# Changing a minibinder against a Thermotogae methyltransferase

The target is Methyltransferase small from Thermotogae.

Target sequence: MGMNFRDFDPGILGCLDLDFSSLHARVNHGTLLLSWFITPPKGARKALELGSGSGVISIYLAKVFGLSVTGLEIDSDLYKVSVKNARANCTENLTSFINCDIKAYCSENRGEIFDLVVANPPHYVHSGLESPDDRRNIARRIDRDSARVFASAAGGFLKNRGAFFFLLHPRDLTKWVRLLEDEGLGIHRLRFAYGSFEKQAQLVLISGRKGSSSEIVVEPPIRMR

Starting binder sequence: MTLKEKVIEKVKKVLEEKGYKAYLSSGATEEQIKKGYILFFSDDDDDLLNADIQVKVKEEDGKYKLTIYAEDDEVEVEIE

Computed backbone of the complex, before any changes:
């Protein structure tokens, strides 16, 4: 008996009342992919989203799975949008958005209290002041210190056997695998997403469990174009 | 023509008139479009993280109302 893998469902967010008149509330295919990819472990009750943006994934988790979700977002404008979005979807009682730096939150909060952690970390490091060539190189890689913050937060806040779900750039995959394993997070699933199959994969969905070894299954690829 | 094909053709026409290029995600099924929900498009360079163009589909009285968001533009059209 072989494993059966779900087909990607681009309508996954159709249960949400999303108002795209605000640029801040708009989503991309990465938002769809990560929302779809998340499979909460049995009995999951509490979720943490690292970099919750306009709150779409946190609200999806609350609405579809009934999870109590904490979302951390450093951008105050996105944070305000997330609170508005929670109201529009009647999920205020299940979502708690916090305008904060993840690193600061980790220093002030303790406890392995979450059943799952979700993140779509930034795929670029802001430069602003470097040469165009330096900016292009930086834009193609997440900074190692930034990636470490996300991995450390997941490792620190997950309960033993808790699950994590990250949307990552494939170029950084070996970096992410090492950082996550250093935090005691075993990788179990990889799924690559493409625009066209004639081009390189643009995104990789990764999930696994705290307190496990990596026993990786590379799932069938997803083509969006 | 299927609903999916009608939606793609209508959205492409509207966006081209405004100077945009767009592609419907190949994963969208007829049933997903009929949900009266959110339909996302990639731009012409296949960038999955581009959020500039989005389409909302709503079924009303046997017709489909499309709200197309492209940057600051918002256009409503209908198809049957």
């Amino acid at each position: 008996m072989g494993m059966n893998f779900r087909d990607f469902d681009p309508g996954i967010l159709g249960c949400l009342d999303l108002d795209f008149s605000s640029l801040h509330a708009r989503v991309n295919h990465g938002t769809l992919l990560l929302s779809w990819f998340i499979t909460p472990p049995k009995g999951a009750r509490k979720a943490l989203e690292l970099g919750s943006g306009s709150g779409v994934i946190s609200i999806y988790l609350a609405k579809v799975f009934g999870l109590s979700v904490t979302g951390l977002e450093i951008d105050s404008d996105l944070y305000k949008v997330s609170v508005k979005n929670a109201r529009a979807n009647c999920t205020e009682n299940l979502t708690s958005f916090i305008n904060c730096d993840i690193k600061a939150y980790c220093s002030e909060n303790r406890g392995e209290i979450f059943d799952l952690v979700v993140a779509n970390p930034p795929h670029y490091v802001h430069s602003g002041l470097e040469s165009p060539d330096d900016r292009r190189n930086i834009a193609r890689r997440i900074d190692r210190d930034s990636a470490r913050v996300f991995a450390s937060a997941a490792g620190g806040f997950l309960k033993n056997r808790g699950a994590f779900f990250f949307l990552l750039h494939p170029r950084d995959l070996t970096k992410w695998v090492r950082l996550l394993e250093d935090e005691g997070l075993g990788i179990h699933r990889l799924r690559f997403a493409y625009g066209s199959f004639e081009k390189q994969a643009q995104l990789v969905l990764i999930s696994g469990r705290k307190g496990s070894s990596s026993e990786i299954v590379v799932e069938p690829p997803i083509r969006m174009r | 023509m299927t609903l999916k094909e009608k939606v793609i053709e209508k959205v492409k026409k509207v966006l081209e008139e405004k100077g945009y290029k767009a592609y419907l995600s190949s994963g969208a099924t007829e049933e997903q479009i009929k949900k009266g929900y959110i339909l996302f498009f990639s731009d012409d360079d296949d960038d999955l993280l581009n959020a500039d163009i989005q389409v909302k589909v709503k079924e009303e009285d046997g017709k489909y109302k499309l709200t197309i968001y492209a940057e600051d533009d918002e256009v409503e059209v209908e198809i049957e």

All complexes here are computer models, so the structures and binding outcomes are predicted rather than measured.

## Gln32 to Phe and Leu48 to Phe

Changing Gln32 to Phe and Leu48 to Phe in the binder weakens predicted binding relative to the starting design, which remains the baseline. Leu48 lies against target His29, Ala193, Gln202, Leu203 and Met224. Phe48 also reaches target Tyr194 and Gly195, but neighboring binder Leu49 loses its backbone hydrogen bond to target Asn28, so the ring may be too bulky. Phe32 keeps target Pro10 and loses Gly11.

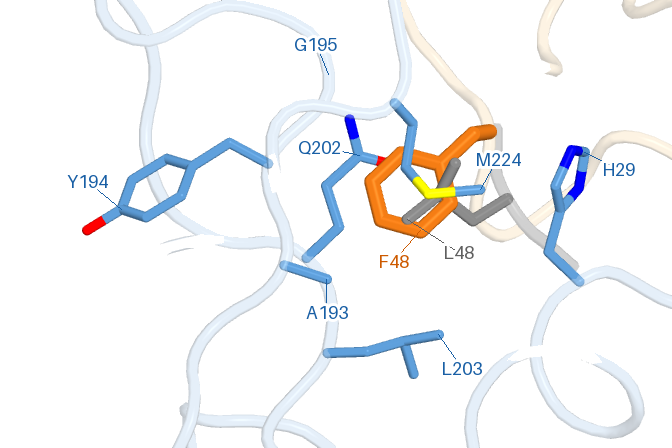
Leu48 to Phe, with the old side chain gray, the new one orange and target residues, including His29, Leu203 and Met224, blue. Throughout, dashed lines are the polar contacts of just the one model drawn; some don't hold up in repeat predictions, and the text doesn't count them.

## Gln32 to Ser, Tyr37 to Trp and Asp47 to Pro

For predicted binding, changing Gln32 to Ser, Tyr37 to Trp and Asp47 to Pro is harmful. Trp37 spreads over target Leu13, Leu18 and Phe20, and Pro47 meets target Gln202 and Leu203. However, the short Ser32 has no lasting contact, the binder shifts, and its Leu48 loses Gln202 and packing against His29 on the target. The baseline stays.

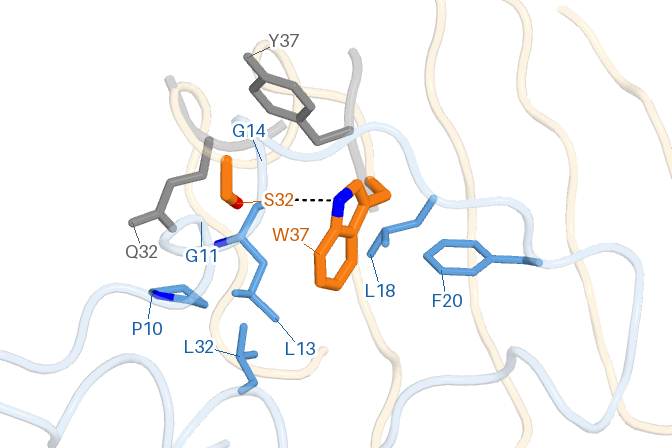
Tyr37 to Trp and Gln32 to Ser near target Pro10, Leu13 and Phe20, with the old binder overlaid on the new pose.

## Tyr37 to Leu and Ala51 to Ser

With Tyr37 to Leu and Ala51 to Ser, the binder is predicted to hold the target about as firmly. Leu37 trades target Gly14 for the hydrophobic Phe20 and Val27, while Ser51, like alanine, only grazes target Arg26, Val27 and Asn28. The baseline is unchanged.

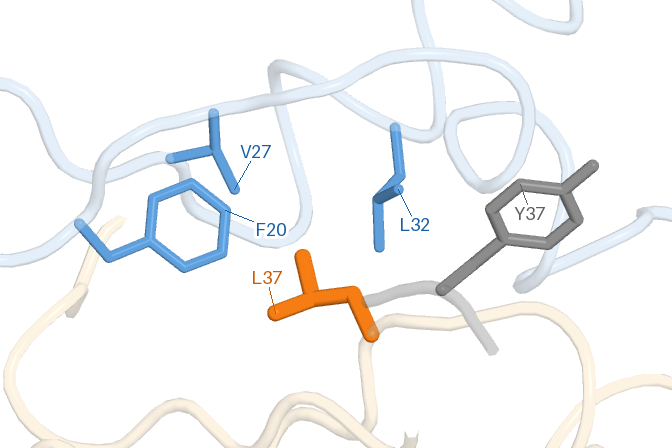
Tyr37 to Leu beside target Phe20, Val27 and Leu32, with the old binder overlaid on the new pose.

## Gln54 to Asn and Glu71 to Gly

The mutant with Gln54 to Asn and Glu71 to Gly merits a look because it improves predicted binding. Both positions keep their contacts: Asn54 rests on target Phe20 and Arg26 and hydrogen-bonds to the Val27 backbone, while the Gly71 backbone bonds to target Arg26. Elsewhere, binder Leu48 gains a backbone hydrogen bond with target Gly30. Smaller residues may let the binder settle closer. This mutant becomes the baseline.

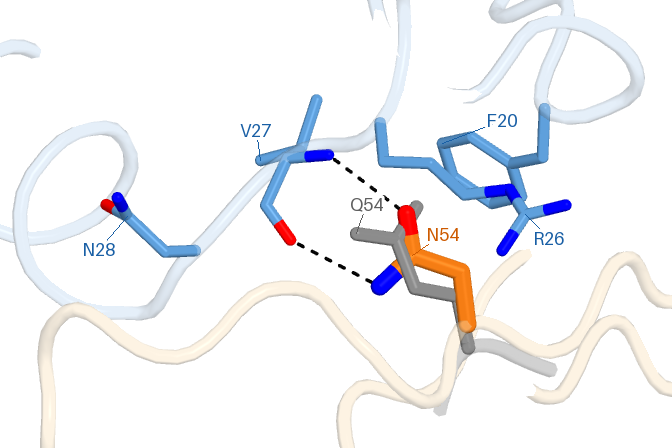
Gln54 to Asn beside target Phe20, Arg26 and Val27.

## Phe41 to Arg and Asp44 to Tyr

With Phe41 to Arg and Asp44 to Tyr, modeled engagement of the target wanes. Phe41 lies against target His29, Met224 and Arg225. Arginine keeps only the His29 packing and brings a positive charge near Arg225, which probably repels it. Tyr44 loses the backbone hydrogen bond that Asp44 makes to target Lys199. Neither change is kept.

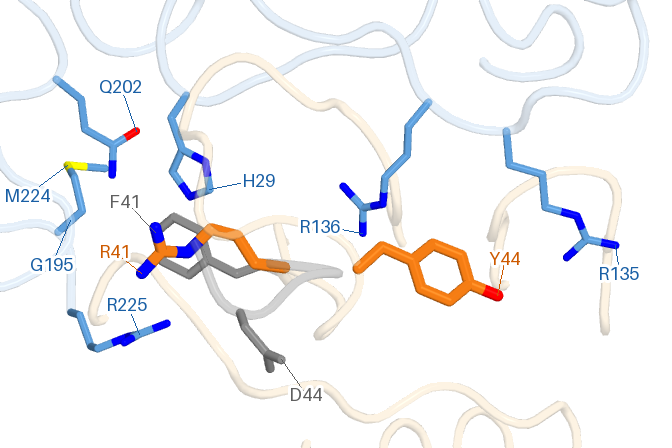
Phe41 to Arg and Asp44 to Tyr, with target His29, Met224 and Arg225.

## Ser26 to Glu and Tyr37 to Leu

Given Ser26 to Glu and Tyr37 to Leu, the binder is expected to bind better. Glu26 exchanges hydrogen bonds to the backbone of target Met224 and Arg225 for a salt bridge with Arg223. Leu37 gives up tyrosine's hydrogen bonds and broader packing but keeps target Leu13 and Phe20. Since the earlier Leu37 mutant is neutral, the salt bridge may explain the gain, although neither change is tested alone. Both enter the baseline.

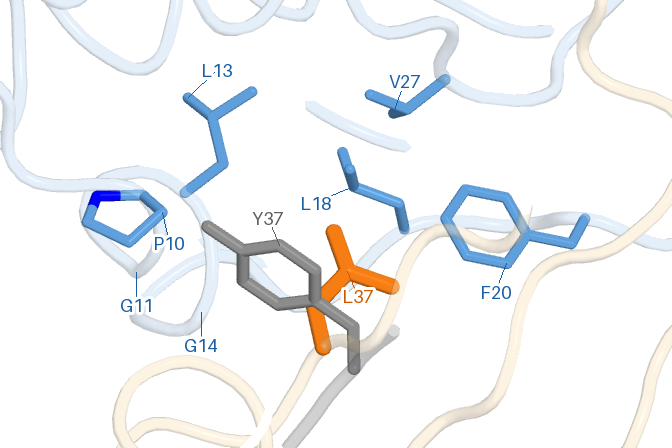
Tyr37 to Leu near target Pro10, Leu13 and Phe20.

## Asp47 to Thr and Asn54 to Phe

Changing Asp47 to Thr and Asn54 to Phe greatly weakens predicted binding. Position 47 stays at the edge of the interface. Phe54 contacts target Phe20 and Arg26, but its ring cannot replace asparagine's hydrogen bond to the Val27 backbone, a plausible cause of the decline. Binder Leu48 also loses its bond to target Gly30. The baseline stands.

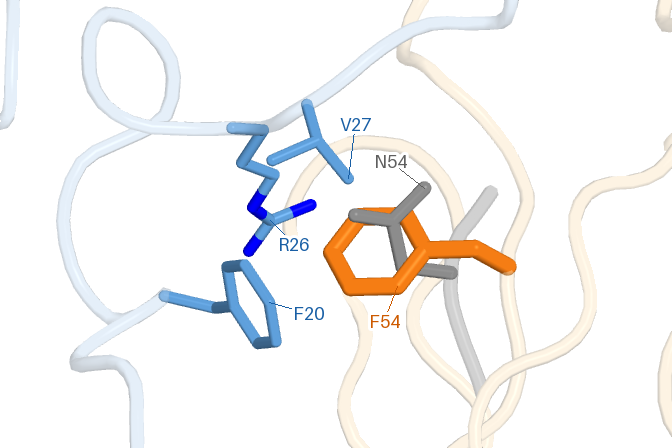
Asn54 to Phe beside target Phe20, Arg26 and Val27.

## Glu31 to Asp, Asp45 to Gly and Leu49 to Tyr

For modeled binding, changing Glu31 to Asp, Asp45 to Gly and Leu49 to Tyr is very harmful. Asp31 loses target Pro10, and the backbone bond from position 45 moves from target Gln202 to Arg225. Tyr49 keeps target His123 and Leu203 and adds His169 and Gln202, but loses the backbone bond to Asn28. The binder shifts, perhaps to fit the ring, and its Leu48 loses the backbone pairing with target His29. The mutant is dropped.

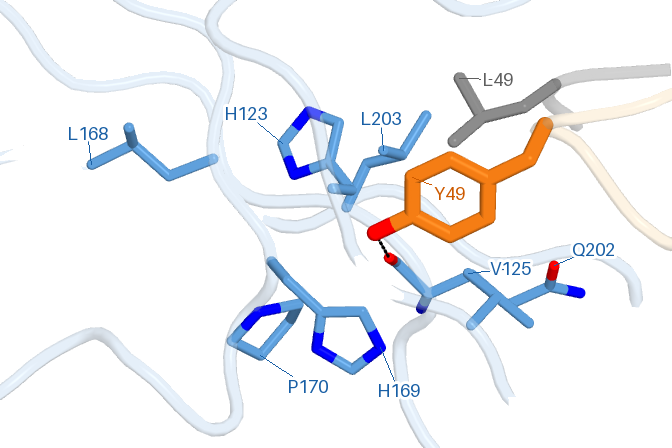
Leu49 to Tyr among target His123, His169, Gln202 and Leu203.

## Ala51 to Ser and Gly71 to Asp

With Ala51 to Ser and Gly71 to Asp, the binder is predicted to hold the target far less firmly. Ser51 leaves target Arg26 and Asn28 to hydrogen-bond with His29, while Asp71 keeps the backbone bond to target Arg26. These contacts do not explain so large a loss, though glycine may allow a loop shape that aspartate disfavors. The baseline is retained.

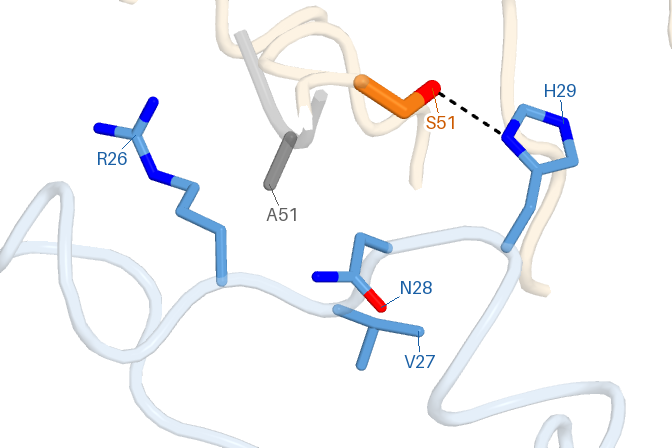
Ala51 to Ser beside target Arg26, Asn28 and His29.

## Phe41 to Val and Lys56 to Leu

The mutant with Phe41 to Val and Lys56 to Leu merits a look because it sharply impairs predicted binding. The smaller Val41 reaches target His29 but no longer Met224 or Arg225. Leu56 still touches target Phe20, yet lacks lysine's amino group for bonding to the Leu18 backbone. Either loss could matter, and neither change is carried forward.

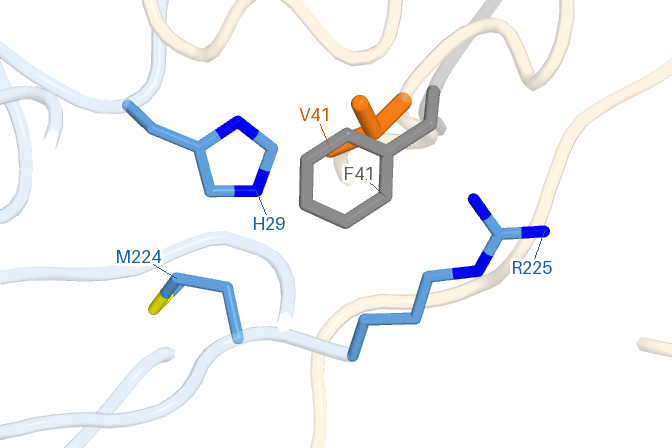
Phe41 to Val with target His29, Met224 and Arg225.

## Leu48 to Asn and Gly71 to Asp

With Leu48 to Asn and Gly71 to Asp, computed engagement of the target falls steeply. The polar Asn48 merely brushes target Gln202, giving up leucine's packing around Ala193, Leu203 and Met224 and its backbone bonds to His29 and Gly30, and the binder shifts. Losing this hydrophobic anchor is a likely cause. Asp71 keeps its bond to target Arg26 but may contribute, since both mutants carrying it fare badly. The baseline stays.

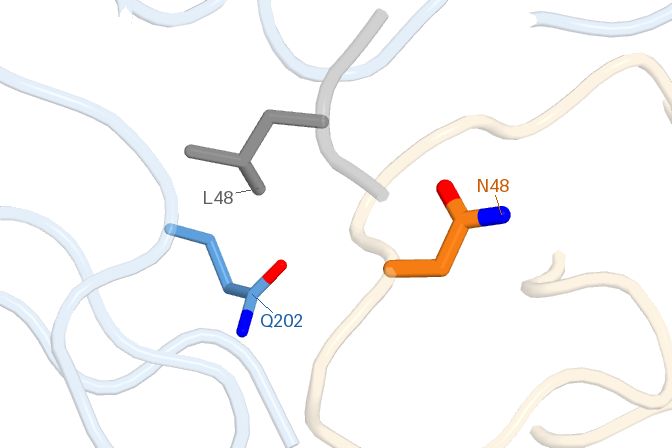
Leu48 to Asn near target Gln202, with the old binder overlaid on the new pose.

## Phe41 to Glu and Asn54 to Met

Given Phe41 to Glu and Asn54 to Met, the binder is expected to bind much worse. Glu41 touches target His29 and Arg225, but forms no salt bridge and loses Met224. Met54 lies against target Phe20, Arg26 and Val27 without the hydrogen bond to Val27. As with Phe54, extra packing seems a poor substitute for that bond. Neither change is kept.

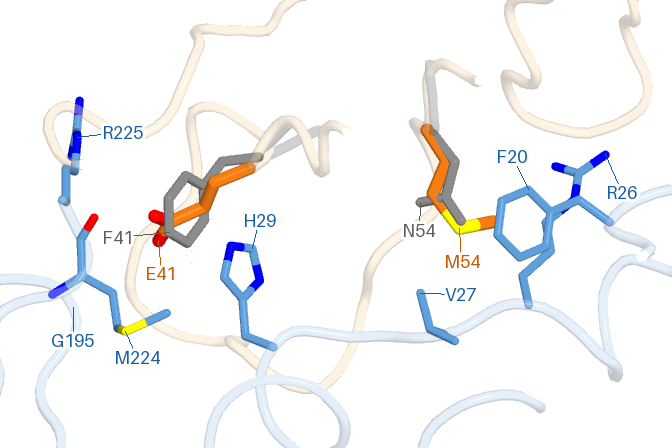
Phe41 to Glu and Asn54 to Met, with target Phe20, Val27, His29 and Arg225.

## Glu26 to Pro and Lys56 to Met

Changing Glu26 to Pro and Lys56 to Met greatly weakens modeled binding. Pro26 rests on target Met224 and Arg225 but forfeits the salt bridge with Arg223. Met56 keeps target Phe20 and loses the bond to the Leu18 backbone. Each change removes a polar interaction, which may account for the result. The baseline stands.

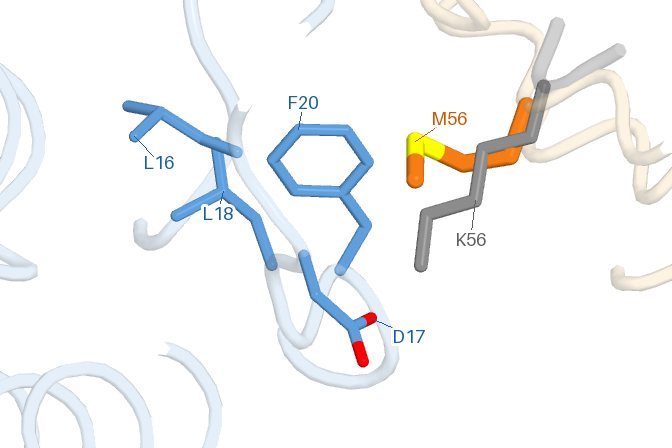
Lys56 to Met beside target Asp17, Leu18 and Phe20.

## Ser25 to Asn, Gln32 to His and Ser42 to Asp

For predicted binding, changing Ser25 to Asn, Gln32 to His and Ser42 to Asp is beneficial. Asn25 keeps the hydrogen bond to the target Met224 backbone and adds packing there. His32 stays against target Pro10, though without glutamine's hydrogen bond. Asp42 only skims target Arg225, but salt bridges appear from binder Asp43 to target Arg225 and from binder Asp46 to target Lys199. The gain may thus be partly indirect, and no single change can be credited. All three enter the baseline.

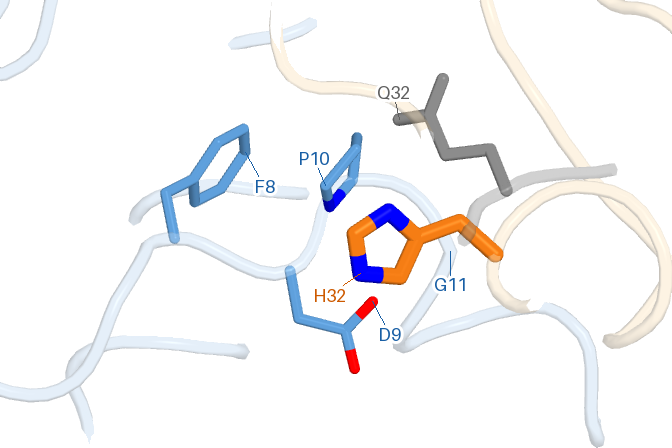
Gln32 to His near target Asp9, Pro10 and Gly11, with the old binder overlaid on the new pose.

## Leu49 to Glu and Asn50 to Asp

With Leu49 to Glu and Asn50 to Asp, the binder is predicted to hold the target about as firmly. Glu49 keeps the backbone bond to target Asn28 and the contact with Leu203, and replaces packing against His123 with a hydrogen bond, apparently an even trade. Asp50, like asparagine, hardly meets target Asn28. The baseline is unchanged.

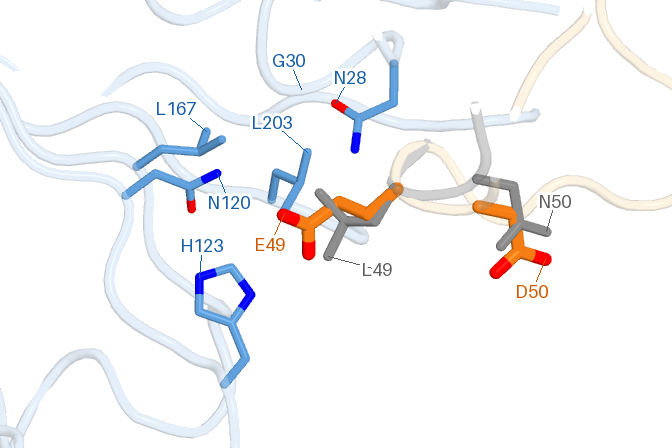
Leu49 to Glu and Asn50 to Asp near target Asn28, His123 and Leu203.

## The resulting design

The best design carries Ser25 to Asn, Ser26 to Glu, Gln32 to His, Tyr37 to Leu, Ser42 to Asp, Gln54 to Asn and Glu71 to Gly. Its predicted binding is far better than that of the starting design, and its interface is modeled with confidence.

Final binder sequence: MTLKEKVIEKVKKVLEEKGYKAYLNEGATEEHIKKGLILFFDDDDDDLLNADINVKVKEEDGKYKLTIYAGDDEVEVEIE

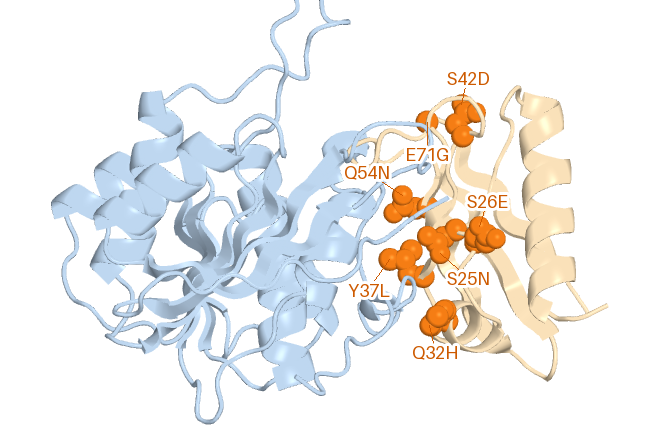
The final complex, with the target pale blue, the binder pale orange and side chains that differ from the start as orange spheres.

## What this target wants from a binder

Every mutant combines changes, so preferences at single positions are inferences. The predictions favor a hydrophobic center, with binder Leu48 against target Ala193, Leu203 and Met224, and binder Phe41 against target His29, Met224 and Arg225. Backbone hydrogen bonds from binder positions 48 and 49 to target Asn28, His29 and Gly30 secure this region.

Around target Phe20, they favor binder Asn54 and Lys56, which both pack and hydrogen-bond to the target backbone, along with Leu37 and a glycine at 71. They also favor acidic binder residues at 26, 43 and 46, facing target Arg223, Arg225 and Lys199 respectively. Binder position 49 accepts leucine or glutamate.

The predictions disfavor binders that replace Leu48 or Phe41, carry nonpolar residues at 54 or 56, or have proline at 26, tryptophan at 37, tyrosine at 49 or aspartate at 71.